# Shaping a nanobody against UPF0223 protein lp_2149

A tyrosine on a strand near the N terminus offers a binder two things: an aromatic ring to lean against and a backbone to hydrogen-bond with. It belongs to our target, UPF0223 protein lp_2149 from Lactiplantibacillus plantarum, where a neighbouring helix extends the site.

Target sequence: MKMPKHNDNYQYPLDETWTTAEIIKVTTFYQAIEAANEGTIATADLLAAYRDFKTVVPAKSEEKRLARDYEAASGYRIYQTMRAAQETNKQRFQYRD

The binder is a 121-residue nanobody (VHH), starting as: QVQLQESGGGLVQPGGSLRLSCAASGFTQDSALESWVRQAPGEGREWVSTISGEDGETYYADSVEGRFTIARDNVKNTLYLLMDSLKSDDTAVYYCARFDIDSNGFATIYWGQGTQVTVSS

None of these binders has been made or tested, so all structures and binding effects are computed. Numbering runs sequentially along each chain and follows no antibody scheme. Each candidate is built from the incumbent, the best design so far, and compared with it. Swaps are always in the binder.

## Phe106 to Trp

Is swapping Phe106 to Trp in CDR3 likely to gain or lose affinity?

Prediction: Likely neither, so the starting design remains the incumbent.

Phenylalanine rests against the target's Gln11, Pro13 and Asp69. The larger indole adds target Tyr12, and the framework picks up target Met3, but binder Phe99 loses its packing against that tyrosine. These changes may offset one another.

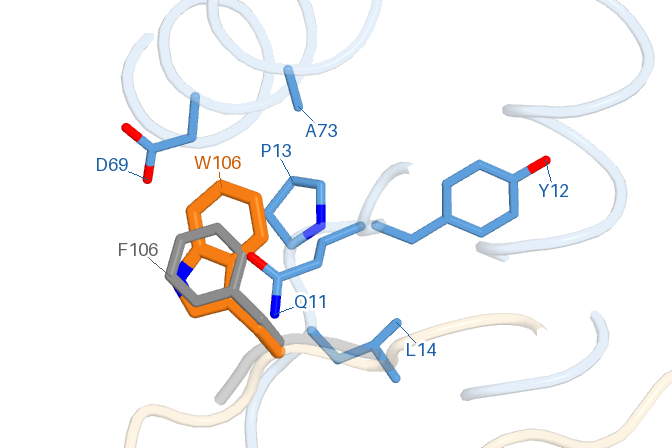
Phe106 to Trp, with the old side chain gray, the new one orange, and target residues including Gln11, Tyr12, Pro13 and Asp69 blue. These views use one predicted model apiece and draw its polar contacts as dashes; the discussion ignores those that don't recur across predictions.

## Ile109 to Leu

Is the candidate with Ile109 to Leu in CDR3 predicted to be the better binder?

Prediction: No, it is worse, and isoleucine stays.

Isoleucine lies against target Tyr12, while the leucine candidate cannot be placed reliably on the target. The two side chains are isomers, so branching may matter in this setting.

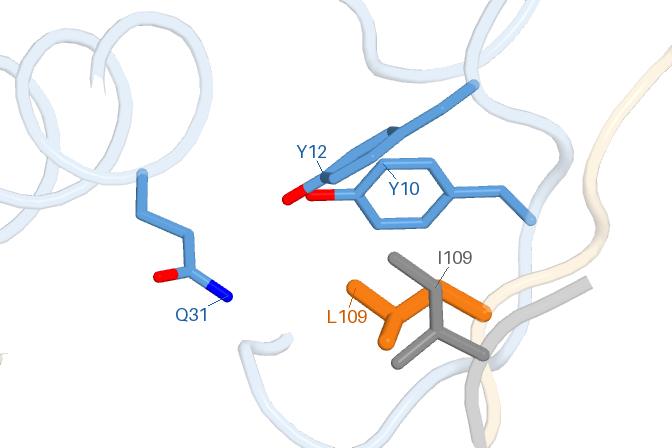
Ile109 to Leu, beside target Tyr10, Tyr12 and Gln31.

## Tyr59 to His

Does Tyr59 to His in CDR2 push the modelled affinity up or down?

Prediction: Down, so the swap is dropped.

Tyrosine covers Thr20 and Ile24 on the target helix. Histidine keeps both and adds target Ala21. New contacts appear elsewhere, including a salt bridge from binder Arg45 to target Glu38, while binder Phe99 leaves target Thr27. The smaller, more polar ring may cover the helix less well despite these additions.

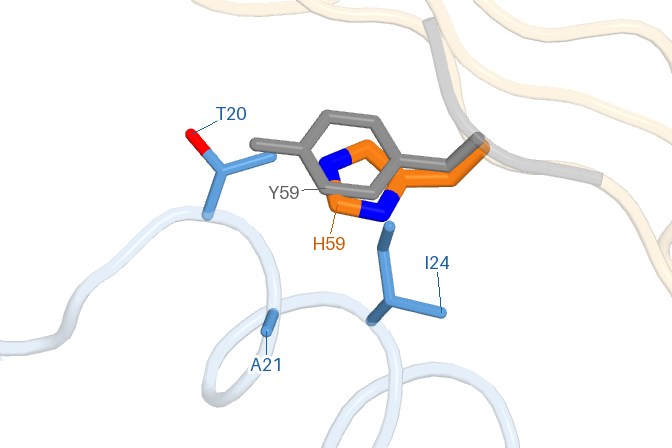
Tyr59 to His, with target Thr20, Ala21 and Ile24.

## Thr108 to His

Would you expect Thr108 to His in CDR3 to be favourable for binding?

Prediction: No, it is strongly unfavourable, and the incumbent stands.

Threonine only grazes the target's Tyr10 and Gln11, yet histidine leaves no dependable binding arrangement. Such light contacts explain little, though threonine's preference for an extended backbone could help the loop lie along the target strand.

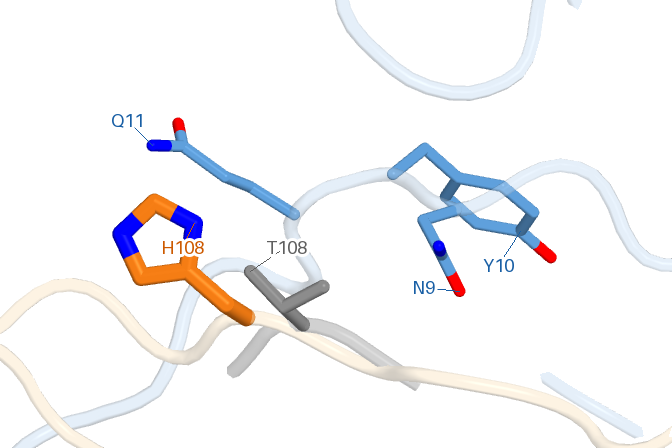
Thr108 to His, alongside target Asn9, Tyr10 and Gln11.

## Thr50 to Met

Is Thr50 to Met in CDR2 likely to gain or lose affinity?

Prediction: Likely to lose a great deal, so threonine is kept.

The compact threonine sits against target Ile24. With methionine, the binder's placement becomes uncertain, perhaps because the longer chain crowds the helix.

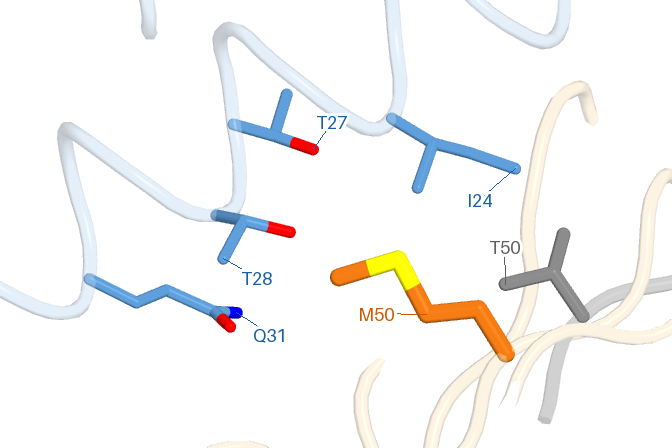
Thr50 to Met, facing target Ile24, Thr27, Thr28 and Gln31.

## Ser52 to Ile

Is Ser52 to Ile in CDR2 predicted to make a better binder?

Prediction: No, a far worse one, and the incumbent is unchanged.

Serine brushes target Thr20, whereas the isoleucine candidate finds no convincing fit. A hydrophobic side chain branched near the backbone may be awkward beside this polar target residue.

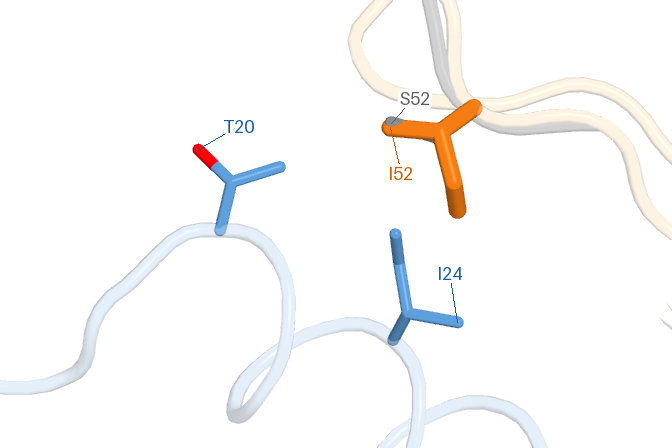
Ser52 to Ile near target Thr20 and Ile24, with the old binder superimposed on the new pose.

## Phe99 to Leu

Which way does Phe99 to Leu in CDR3 move the computed affinity?

Prediction: Up, and this candidate becomes the incumbent.

Phenylalanine presses on the target's Tyr12 and Thr27. Leucine only skims them, along with target Leu14 and Ile23, while binder Trp111 now meets target Gln31. Removing bulk may let the surrounding surfaces settle together.

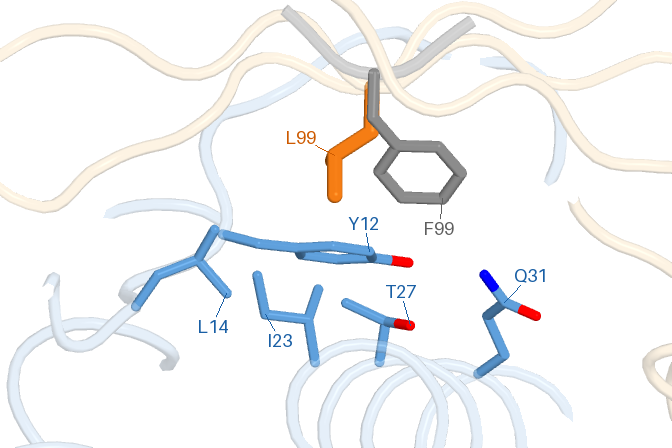
Phe99 to Leu, among target Tyr12, Leu14, Ile23, Thr27 and Gln31.

## Phe106 to Trp, with Leu99 in place

Do you expect Phe106 to Trp to favour binding in this incumbent?

Prediction: It is about neutral and is not carried forward.

Tryptophan again adds target Tyr12 to phenylalanine's partners. The binder shifts, bringing its Leu99 against that tyrosine and its Asp102 into a hydrogen bond with target Gln11. The framework gives up a hydrogen bond to target Thr40 and a salt bridge to target Arg92, plausibly cancelling the gains.

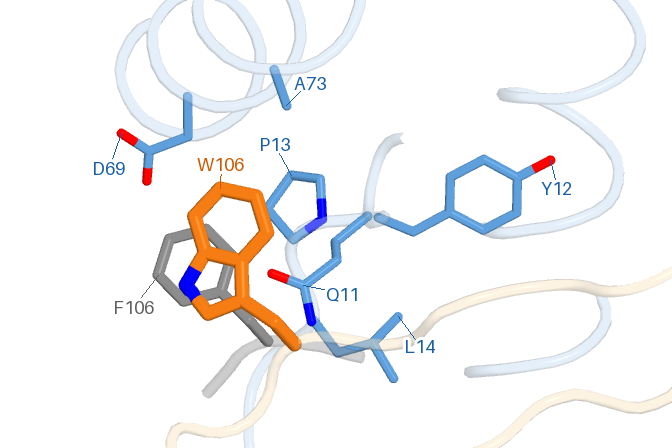
Phe106 to Trp, with target Gln11, Tyr12, Pro13, Leu14, Asp69 and Ala73.

## Ala107 to Gln

Is affinity likely to be gained or lost with Ala107 to Gln in CDR3?

Prediction: Lost, by a wide margin, so alanine remains.

Alanine forms a backbone hydrogen bond with target Tyr12 and nestles against target Leu14. Glutamine yields no trustworthy complex. Its flexible, polar side chain may be a poor partner for that leucine.

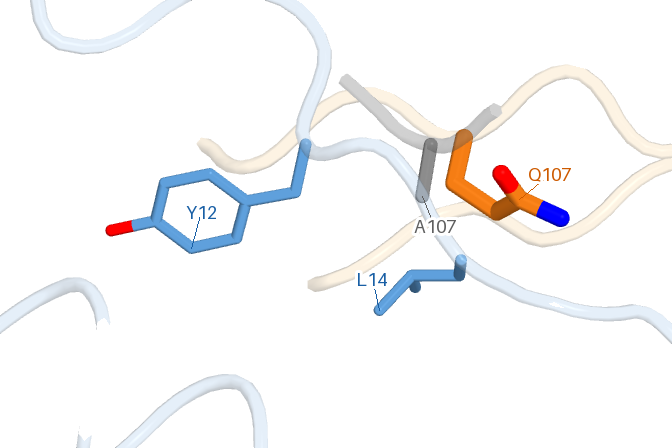
Ala107 to Gln, next to target Tyr12 and Leu14.

## Ile109 to Leu, with Leu99 in place

Is Ile109 to Leu predicted to give the better binder in this background?

Prediction: No, it is far worse, and the swap is set aside.

Isoleucine still leans on target Tyr12, and leucine again leaves the docking unresolved. Trimming binder position 99 does not seem sufficient to accommodate the different branching.

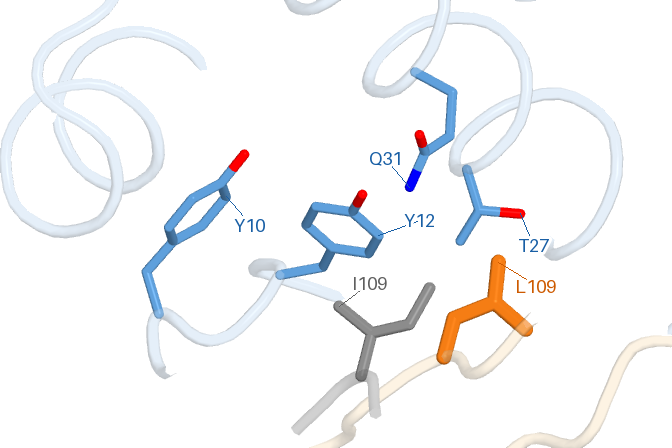
Ile109 to Leu, with target Tyr10, Tyr12, Thr27 and Gln31.

## Ile109 to Phe

Does Ile109 to Phe send the expected affinity up or down?

Prediction: Sharply down, so the incumbent holds.

An aromatic ring could in principle stack on target Tyr12, where isoleucine rests, but no reliable arrangement emerges. Hydrophobicity alone appears insufficient here, and the rigid ring may fit poorly.

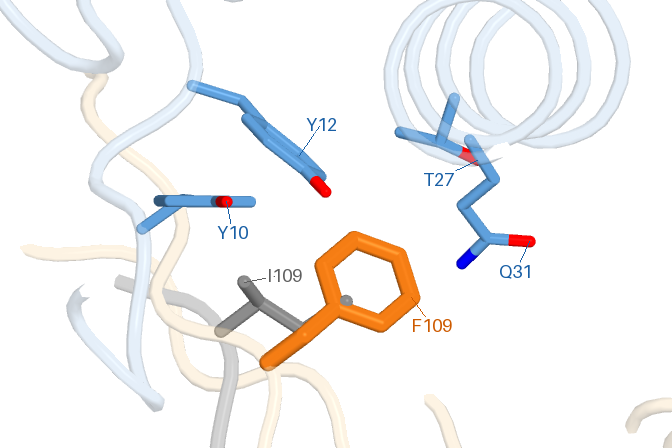
Ile109 to Phe, near target Tyr10, Tyr12, Thr27 and Gln31.

## Ala107 to Tyr

Would you expect Ala107 to Tyr to be a favourable change for binding?

Prediction: Neither favourable nor harmful, and alanine is retained.

Tyrosine preserves the backbone bond to target Tyr12 and the packing against target Leu14, and it reaches target Glu16. The binder shifts and trades contacts: its Leu99 gains target Leu14, while its Ile101 and Gly105 lose their hold on that residue. Since a large ring is tolerated, size alone probably does not explain the glutamine result.

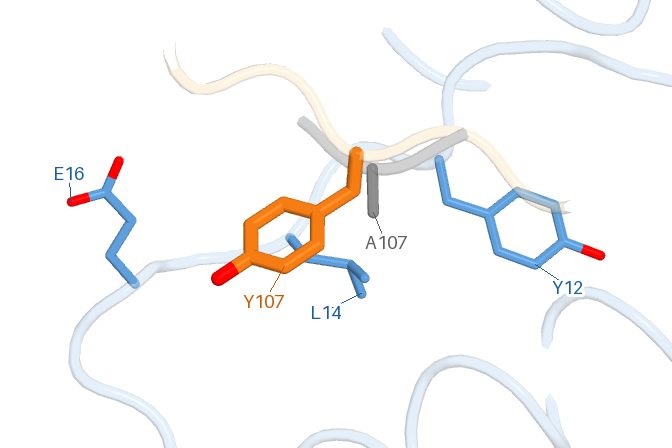
Ala107 to Tyr, beside target Tyr12, Leu14 and Glu16.

## Leu99 to Glu

Is Leu99 to Glu likely to gain or lose affinity?

Prediction: Likely to lose heavily, so leucine stays.

Leucine sits loosely among the target's Tyr12, Leu14, Ile23 and Thr27. With glutamate, the complex is poorly defined. Burying a charge in these largely nonpolar surroundings would probably be costly.

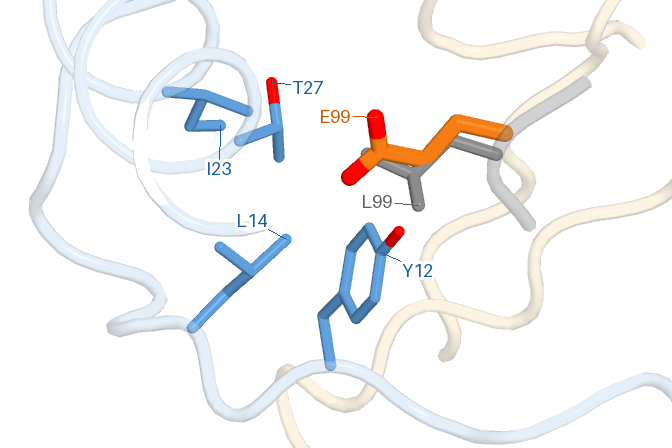
Leu99 to Glu, among target Tyr12, Leu14, Ile23 and Thr27.

## Ser31 to Asn, Phe106 to Trp and Ile109 to Leu

Is a candidate combining Ser31 to Asn in CDR1 with Phe106 to Trp and Ile109 to Leu in CDR3 predicted to bind better?

Prediction: Yes, far better, and all three swaps enter the incumbent.

Binder position 31 makes no lasting target contact before or after. Trp106 keeps phenylalanine's partners and adds the target's Tyr12 and Ala73. Leu109 retains target Tyr12, reaches target Gln31 and forms a backbone hydrogen bond with target Tyr10.

Nearby, binder Thr108 settles against target Asn9 and Gln11, and binder Trp111 against target Tyr10, although the framework's hydrogen bond to target Thr40 disappears. CDR3 seems to pair more fully with the target strand. Alone, the tryptophan is predicted to be neutral and the leucine harmful, while the asparagine is untried. The swaps may therefore cooperate, and none can take the credit individually.

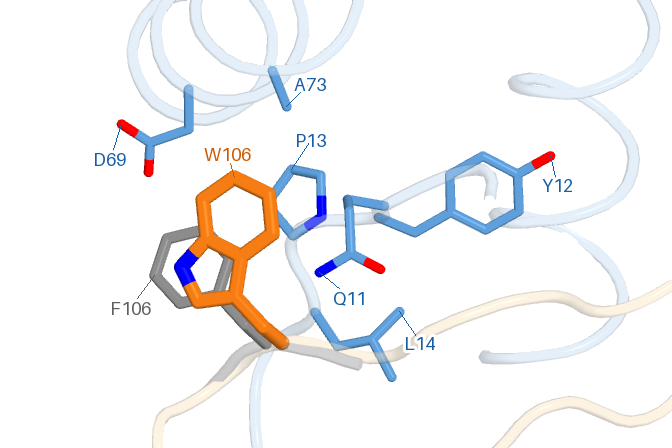
Phe106 to Trp, surrounded by target Gln11, Tyr12, Pro13, Leu14, Asp69 and Ala73.

## Asp102 to Tyr

Does Asp102 to Tyr in CDR3 raise or lower the modelled affinity?

Prediction: It raises it, and the swap is carried forward.

Neither residue consistently touches the target, so the contacts do not explain the gain. An effect on loop shape or charge is possible.

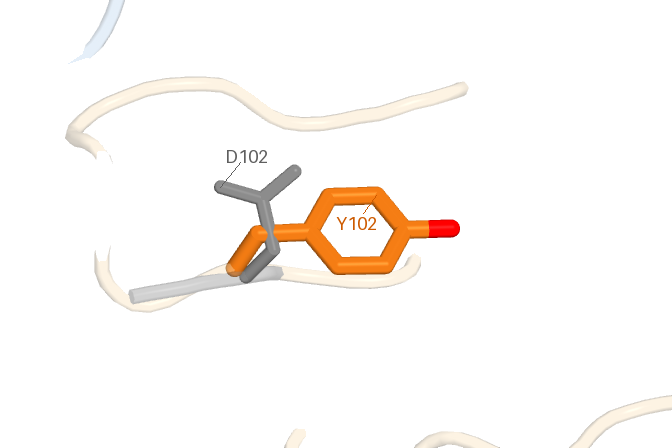
Asp102 to Tyr, with no target residue near enough to be drawn.

## Ser52 to Arg

Would you expect Ser52 to Arg in CDR2 to favour binding?

Prediction: Yes, slightly, making this candidate the incumbent.

Where serine makes glancing contact with target Thr20, arginine forms a hydrogen bond. Unlike isoleucine, it has a flexible stem and a polar tip, which may suit this spot.

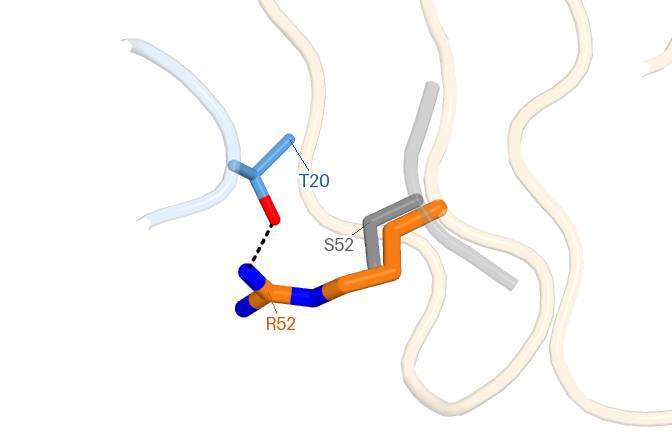
Ser52 to Arg, beside target Thr20.

## What this target wants from a binder

The best design overall carries Ser31 to Asn, Ser52 to Arg, Phe99 to Leu, Asp102 to Tyr, Phe106 to Trp and Ile109 to Leu. It is predicted to bind far better than the start, with a confidently modelled interface.

Final sequence: QVQLQESGGGLVQPGGSLRLSCAASGFTQDNALESWVRQAPGEGREWVSTIRGEDGETYYADSVEGRFTIARDNVKNTLYLLMDSLKSDDTAVYYCARLDIYSNGWATLYWGQGTQVTVSS

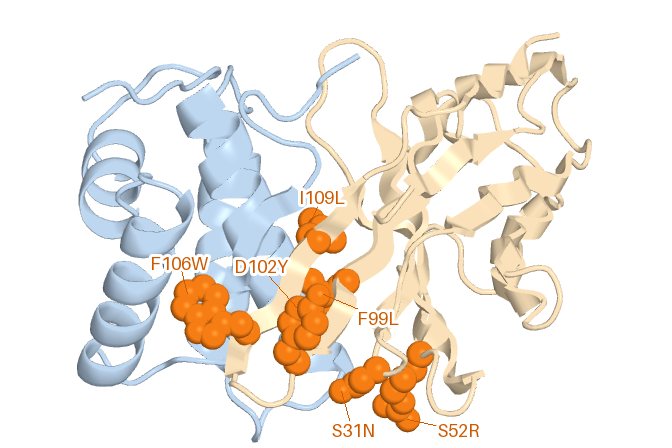
The whole final complex, with the target pale blue, the binder pale orange and side chains that differ from the start as orange spheres.

The predictions favour a CDR3 that runs along the target strand, with binder Gly105, Ala107 and Leu109 bonding backbone to backbone with target Leu14, Tyr12 and Tyr10, respectively. In the binder, they favour threonine at 108 and accept alanine or tyrosine at 107. Trp106 and Leu109 supply broad hydrophobic packing, but show a benefit only when introduced together with Asn31. A modest nonpolar side chain suits position 99, and tyrosine helps at 102 without steady contact.

Against the target helix, they favour keeping binder Leu33, Trp47, Thr50 and Tyr59 over the patch formed by target Thr20, Ile23 and Ile24, with a small benefit from a flexible hydrogen-bond donor at binder position 52.

The binder swaps they discourage are methionine at 50, isoleucine at 52, histidine at 59 or 108, glutamate at 99, glutamine at 107, and phenylalanine or leucine introduced alone at 109.